Substitutions in a nanobody designed against TreQ

The target was TreQ: MIMYEKFISTKEMLHRLIDDTDKEIIRYYTGKKVQISSELLEELELESEDDIVWTIYAVTVFDDCLFFDVEHGDDDLQDLEIDDLIFL

The starting nanobody, numbered sequentially along its chain: QVQLVESGGGLVQAGGSLRLSCAASGFTGYIRMVWWYRQAPGKEREWVAAIYVKSGKTWYADSVKGRFTISRDNAKNTVYLQMNSLKPEDTAVYYCNVRVNRKDGGSEAYWGQGTQVTVSA

Backbone model:
């Protein structure tokens, strides 16, 4: 089967590629298990919780920067940068 | 008592400018990011801009890039959204939003009441 695209602007094609990349980044990280860095644990006064495993449930994709939301049970932490996380 | 108060909305003609403010008070922890959203009648709330407080780095939705600028004044604990070259499509209630990570390992989202921006043709 041959599929023809009659009117796709270069700009529309570039937007589709960017959107697809963002979706792949989100899919890759969502569900990953992480621990929280010692620096963030200290900032939040959670040093006694250093062995808790958190799950990434949301990813915000900016141009070249990612922010993560993580959860454990009924608790969550939001707007974390990649350096706040230790991937397992 | 935690409060977020937006101000600066109003009626403006297309091509005009407005500056919105989000004043935060009563927070006992650090705010990592401040977000601006907007919601037009009958539409879902959409993200507009964000600023990372520590570095001052900013991000914008494609629909507002080059026209809107988010900034902060740490002395007043206030974030601004400068809106230039306004279009009728920018008509919406504008909200600021912050998320605070609590000591008990949870988080809380705070929203202002919103400020109306109306752009006439």
């Amino acid at each position: 089967m041959i599929m023809y695209e009659k009117f796709i602007s270069t700009k529309e094609m570039l937007h589709r590629l960017i959107d697809d990349t963002d979706k792949e980044i989100i899919r890759y990280y969502t569900g990953k298990k992480v621990q929280i860095s010692s620096e963030l644990l200290e900032e939040l006064e959670l040093e006694s919780e250093d062995d808790i495993v958190w799950t990434i449930y949301a990813v915000t994709v900016f141009d070249d920067c990612l922010f993560f939301d993580v959860e454990h049970g009924d608790d969550d932490l939001q707007d974390l940068e990649i350096d706040d996380l230790i991937f397992l | 008592q935690v409060q977020l108060v937006e101000s600066g909305g109003g009626l403006v003609q297309a091509g005009g400018s407005l500056r919105l403010s989000c004043a935060a008070s009563g927070f006992t922890g650090y705010i990592r990011m401040v977000w601006w959203y907007r919601q037009a009648p009958g539409k879902e709330r959409e993200w507009v801009a964000a600023i990372y407080v520590k570095s001052g780095k900013t991000w914008y939705a494609d629909s507002v890039k080059g026209r809107f600028t988010i900034s902060r004044d740490n002395a007043k604990n206030t974030v601004y959204l400068q809106m230039n070259s306004l279009k009728p499509e920018d008509t919406a209630v504008y909200y600021c939003n912050v998320r605070v990570n609590r000591k008990d390992g949870g988080s809380e989202a705070y929203w202002g009441q919103g400020t109306q921006v109306t752009v006439s043709a």

Nothing here was measured at the bench, and all structures and outcomes are computed predictions.

1. Met33 to Asn in the binder's CDR1 — predicted call: worse. The methionine had rested against the target's Phe62, Phe67 and Asp79, and with asparagine there the model could not settle on a placement for the nanobody. A short, polar amide was probably a poor partner for aromatic rings that had been covered by a long, flexible, nonpolar side chain. The starting design remained the running best.

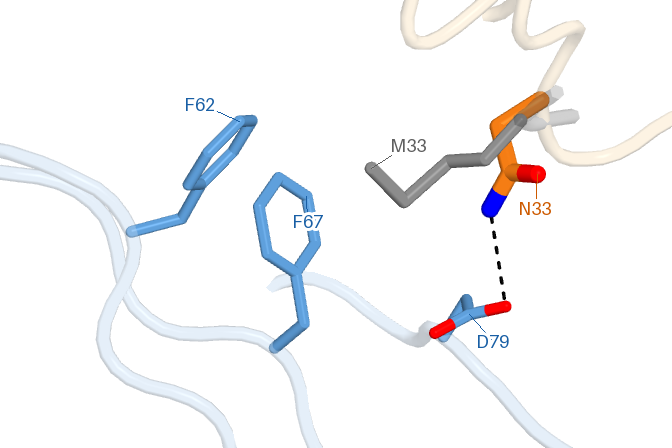
Met33 to Asn, with the old side chain in gray, the new one in orange, and target residues Phe62, Phe67 and Asp79 in blue. Each close-up shows one of several predicted models, with close polar atoms joined by dashes; the description keeps to bonds found in a majority of the models.

2. Owing to the substitution of Arg99 to Glu in CDR3, the complex was predicted to weaken. The arginine had lain along the target's Gln78 and formed a salt bridge with its Asp79, whereas the glutamate candidate had no reliable binding geometry. Reversing the charge likely turned attraction to Asp79 into repulsion, so Arg99 stayed.

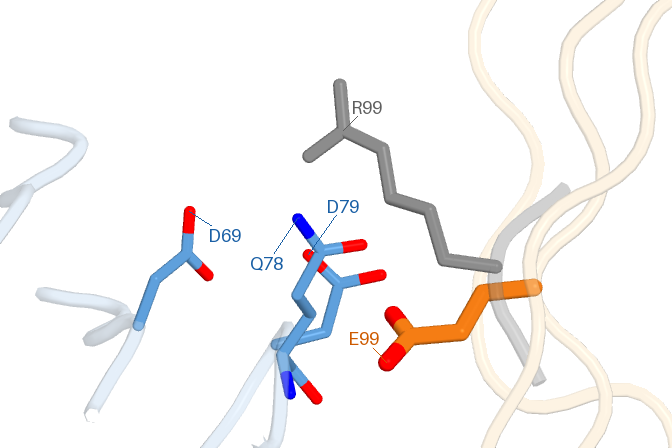
Arg99 to Glu, with the candidate laid onto the earlier design's pose beside target residues Asp69, Gln78 and Asp79.

3. Per the model, binding after Met33 to Ala moved downward relative to the running best. As with asparagine, packing against the target's Phe62, Phe67 and Asp79 gave way to an uncertain placement. Alanine is nonpolar but very small, so added polarity could not account for both results. Together they suggested that this position needed enough hydrophobic length to reach the phenylalanines, and methionine was retained.

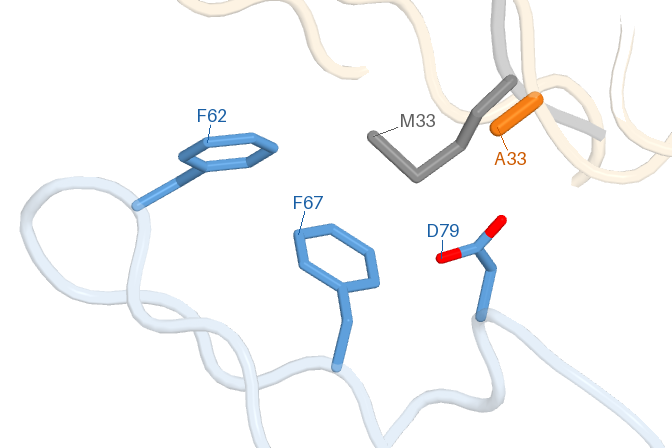
Met33 to Ala, shown with target residues Phe62, Phe67 and Asp79.

4. For the Ser55 to Asp candidate, altered in CDR2, predicted binding to the target was better. Neither side chain held a lasting contact with TreQ. Next door, however, the binder's Lys54 gained a salt bridge to the target's Glu81, while the binder's Ser107 stopped leaning on target Gln78. The aspartate may have helped orient the lysine or its loop, an indirect route to a better interface. Asp55 was carried forward.

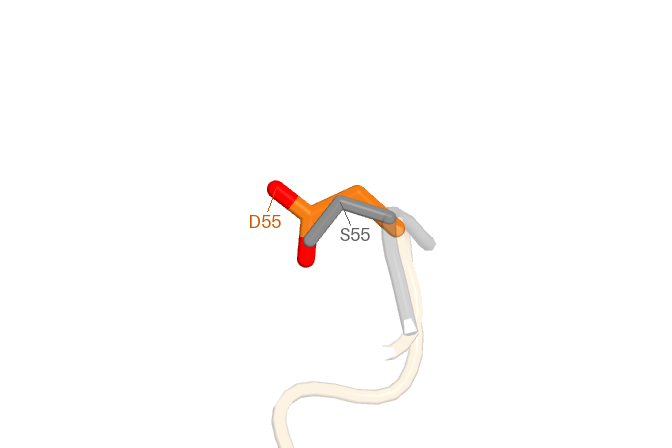
Ser55 to Asp, with no target residue near enough to be drawn.

5. Asp104 to Gly in CDR3 — predicted call: better. The aspartate had only grazed the target's Leu46 and Asp75, but glycine made a main-chain hydrogen bond with the backbone of target Leu44. Glycine allows backbone angles that other residues resist, which plausibly let the loop settle closer. The gain came even though the binder's Tyr30 lost its packing on Leu44 and its hydrogen bond to the backbone of target Glu43. Gly104 joined Asp55 in the running best.

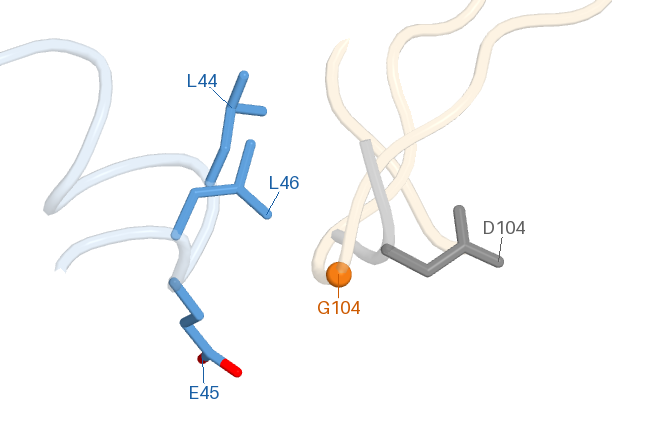
Asp104 to Gly, shown with target residues Leu44, Glu45 and Leu46.

6. Owing to Asn101 to Asp in CDR3, the modelled complex weakened. Like asparagine, aspartate sat against the target's Leu77 and hydrogen-bonded to the backbone of its Gln78. Elsewhere, the binder's Arg99 lost packing on target Asp79 but gained a salt bridge to Asp69, binder Ser107 lost a hydrogen bond to target Asp76, and binder Tyr30 recovered its earlier contacts. This mixed exchange gave no clear cause, though placing a negative charge beside such an acidic strand was a plausible cost. Asn101 was kept.

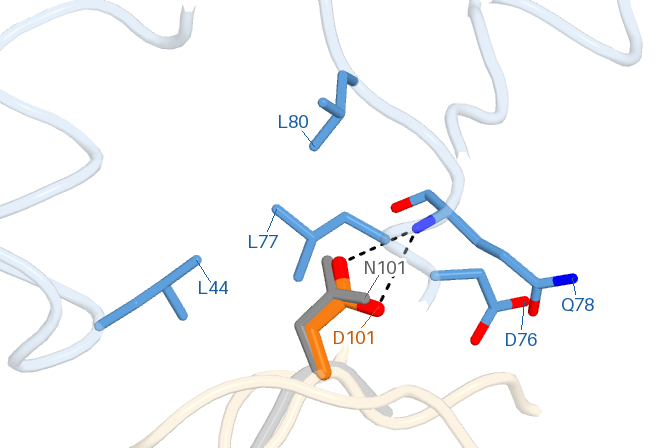
Asn101 to Asp, shown with target residues Leu44, Asp76, Leu77, Gln78 and Leu80.

7. Per the model, Ser107 to Lys in CDR3 moved binding neither clearly up nor down. Serine had hydrogen-bonded to the target's Asp76, including backbone to backbone. Lysine still touched Asp76 but exchanged those bonds for a salt bridge with target Glu71. Among other shifts, binder Arg99 gained a salt bridge to target Asp69, while binder Lys103 let go of target Glu45 and binder Gly104 lost its bond to target Leu44. Gains and losses apparently cancelled, and the running best kept serine.

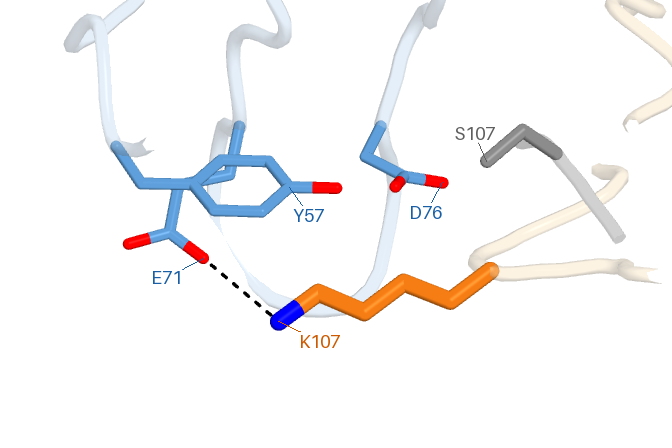
Ser107 to Lys, with the old binder laid onto the new pose beside target residues Tyr57, Glu71 and Asp76.

8. The Gly106 to Leu candidate was predicted to bind about as well as the running best. This CDR3 glycine had merely brushed the target's Asp75, Asp76 and Leu77, and leucine made similarly faint contact with Asp74, Asp75 and Asp76. A run of aspartates offers little to a hydrophobic side chain, which may be why the added bulk earned nothing. The substitution was not adopted.

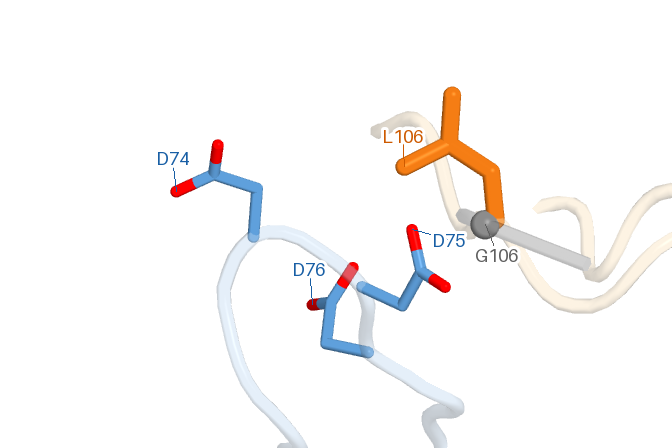
Gly106 to Leu, shown with target residues Asp74, Asp75 and Asp76.

9. Ser107 to Leu — predicted call: worse. Leucine lay against the target's Asp76 and Gln78, but serine's hydrogen bonds to Asp76 disappeared. Further losses included the salt bridge from binder Lys65 to target Asp63 and the hydrogen bond from binder Trp59 to target Asp64. Lysine had also given up the Asp76 bonds, yet it brought a salt bridge in return. Leucine could offer no such polar compensation, a likely reason for the difference, and Ser107 stayed.

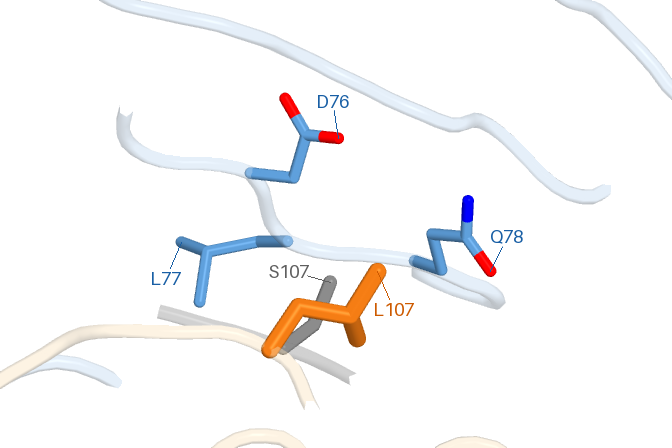
Ser107 to Leu, shown with target residues Asp76, Leu77 and Gln78.

10. With Arg32 to Trp in CDR1, the computed complex weakened. Arginine had formed salt bridges with the target's Glu43 and Asp84 and a hydrogen bond to the backbone of Asp79. Tryptophan instead rested on the target's Leu40 and Leu80. In addition, target Glu81 lost its salt bridge with binder Lys54 and ended up near the like-charged binder Asp55. The new hydrophobic contact seemingly could not repay the lost charge pairing, so arginine was retained.

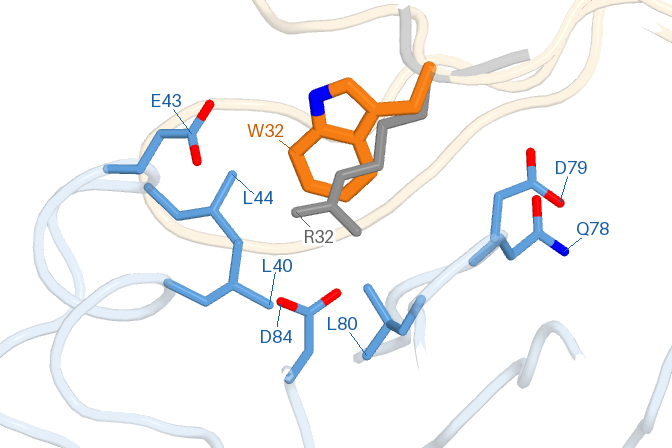
Arg32 to Trp, shown with target residues including Leu40, Glu43, Asp79, Leu80 and Asp84.

11. Per the model, binding after Tyr30 to Leu in CDR1 moved upward. In the running best, tyrosine had packed only against the target's Glu43. Leucine kept that contact and also engaged target Leu44, with no changes elsewhere. Its compact, branched side chain probably fitted this helix better than the larger ring had, giving a leucine-to-leucine contact. Leu30 was carried forward with Asp55 and Gly104.

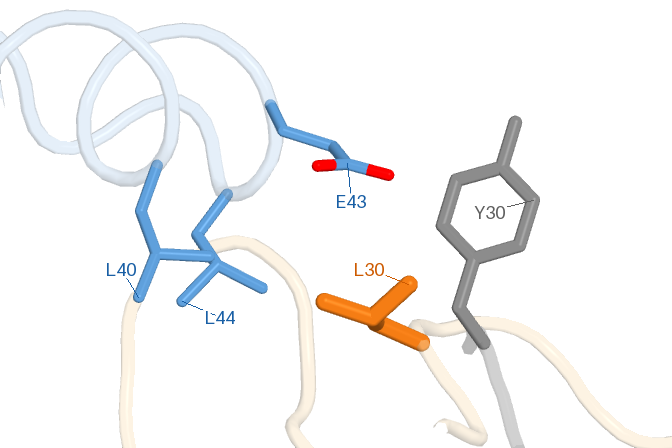
Tyr30 to Leu, shown with target residues Leu40, Glu43 and Leu44.

12. For the Ala50 to Val candidate, changed in CDR2, modelled binding was essentially no different. Alanine had hardly reached the target's Phe62, and valine made fuller contact with it. Binder Lys57 and Trp59 also picked up contacts with target Cys65 and Asp63, respectively. However, target Asp79 lost its hydrogen bond from binder Trp35 and its packing with both Trp35 and binder Arg32. Filling one gap seemed to loosen another spot, and alanine stayed.

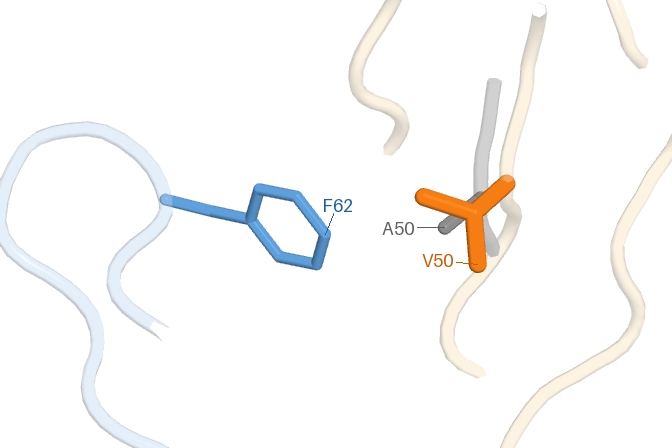
Ala50 to Val, shown with target residue Phe62.

13. Tyr52 to Lys in CDR2 — predicted call: worse. Tyrosine had pressed against the target's Phe67 and Glu81 while hydrogen-bonding to the latter. Lysine formed a salt bridge with Glu81 but gave up the packing, and the binder's Lys54 lost its own bridge to that glutamate. Binder Arg32 and Asn101 also shed some packing. The candidate thus appeared to swap one lysine partner for another at the price of an aromatic contact, and it was dropped.

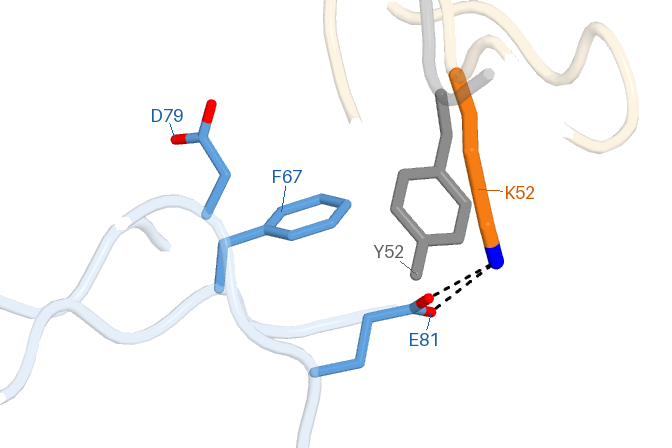
Tyr52 to Lys, shown with target residues Phe67, Asp79 and Glu81.

14. Owing to Leu30 to Arg, the complex was expected to weaken. Leucine had nestled against the target's Glu43 and Leu44, whereas arginine found no consistent partner despite the nearby acid. Binder Arg32 regained a hydrogen bond to the backbone of target Asp79, but binder Arg99 lost its packing there. Taken with the tyrosine result, this suggested that position 30 rewarded a close hydrophobic fit more than size or charge. Leu30 remained.

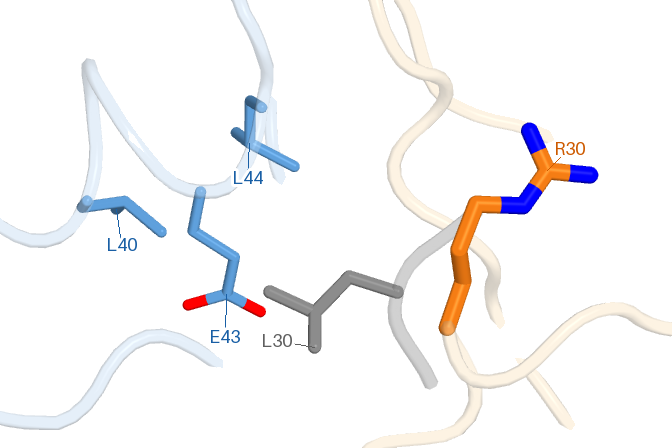
Leu30 to Arg, shown with target residues Leu40, Glu43 and Leu44.

15. Per the model, Gly104 to Asp, a return to the starting residue, moved binding downward from the running best. The backbone hydrogen bond to target Leu44 vanished, leaving only glancing contact with target Leu46 and Asp75, and binder Asn101 no longer rested on Leu44. Glycine's predicted advantage therefore held with Leu30 present as well, and it was kept.

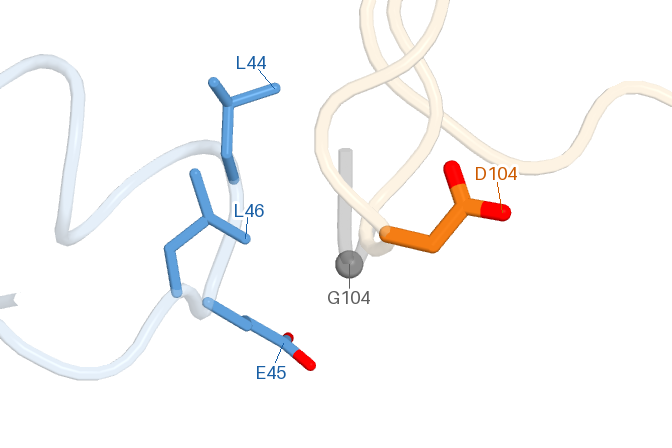
Gly104 to Asp, shown with target residues Leu44, Glu45 and Leu46.

16. For the Gly104 to Tyr candidate, computed binding was worse. Tyrosine only skimmed the target's Asp75, and target Leu44 again lost both the backbone hydrogen bond and its contact with binder Asn101. A new hydrogen bond from binder Ser107 to target Gln78 did not make up the difference. Since a neutral ring and a small acid caused the same losses, the likelier problem was carrying a side chain at this point in the loop. Gly104 stayed.

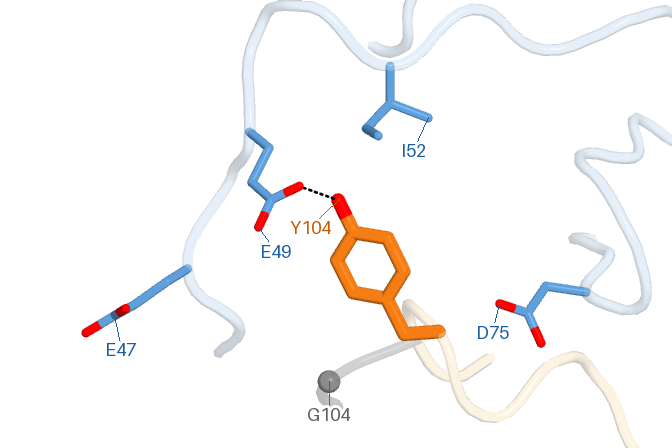
Gly104 to Tyr, with the old binder laid onto the new pose beside target residues Glu47, Glu49, Ile52 and Asp75.

17. Asn101 to Gln — predicted call: worse. Glutamine preserved the contacts with target Leu44 and Leu77 and the hydrogen bond to the Gln78 backbone. It even added packing on Gln78, to which binder Ser107 also gained a hydrogen bond. Meanwhile, target Asp79 lost its hydrogen bond from binder Trp35 and its packing with Trp35 and binder Arg32. The longer side chain may have nudged the interface, but Ala50 to Val had tolerated the same losses, so the contacts did not fully explain the result. Asparagine was retained.

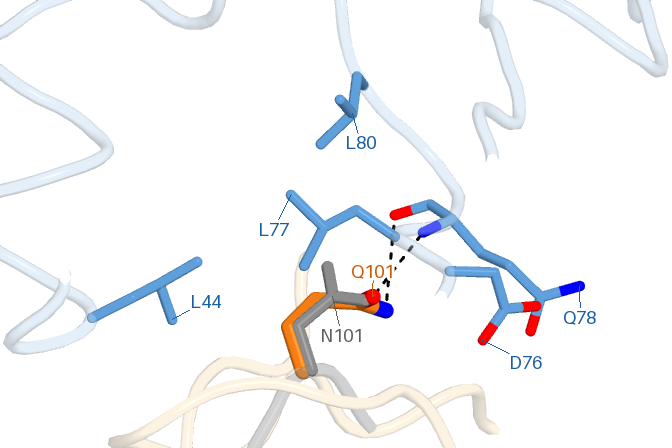
Asn101 to Gln, shown with target residues Leu44, Asp76, Leu77, Gln78 and Leu80.

The best design overall combined Tyr30 to Leu, Ser55 to Asp and Asp104 to Gly. It was predicted to bind far better than the starting nanobody, and its interface was modelled with confidence.

Its sequence: QVQLVESGGGLVQAGGSLRLSCAASGFTGLIRMVWWYRQAPGKEREWVAAIYVKDGKTWYADSVKGRFTISRDNAKNTVYLQMNSLKPEDTAVYYCNVRVNRKGGGSEAYWGQGTQVTVSA

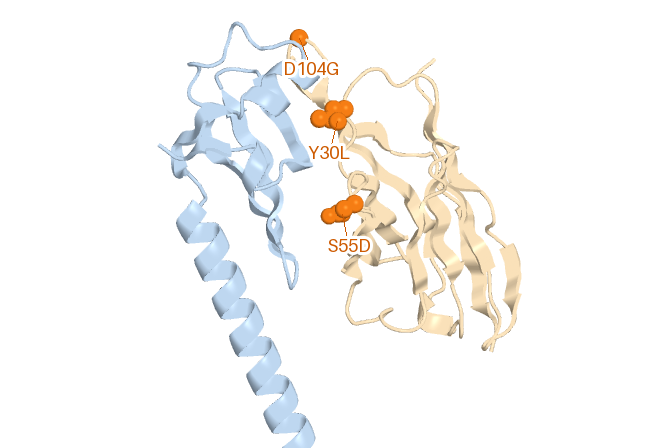
The whole final complex, with the target in pale blue, the binder in pale orange, and the side chains that differ from the start as orange spheres.

Against TreQ, the predictions favored a hydrophobic patch over the target's Phe62 and Phe67, supplied by the binder's Met33, Trp35, Trp47, Tyr52 and Trp59. Position 33 did best with a long nonpolar side chain, and position 52 with a ring that could also hydrogen-bond. Around that patch, they favored positive charges placed directly against target acids, notably binder Arg99 with Asp79 and binder Arg32 with Asp84. The binder's Lys54, Lys57, Lys65 and Lys103 added salt bridges, although they, like the tryptophans, were never varied.

Along the target's Glu43 and Leu44 and its strand from Asp76 to Gln78, the predictions favored a close fit: a compact hydrophobe at binder position 30, a short neutral amide at 101, glycine at 104 and a polar residue at 107. Aspartate helped at position 55, where it had no steady contact with the target. The changes they disfavored were acids facing the acidic strand, side chains at 104, hydrophobic bulk in place of established polar contacts, and positive charge gained at the expense of good packing.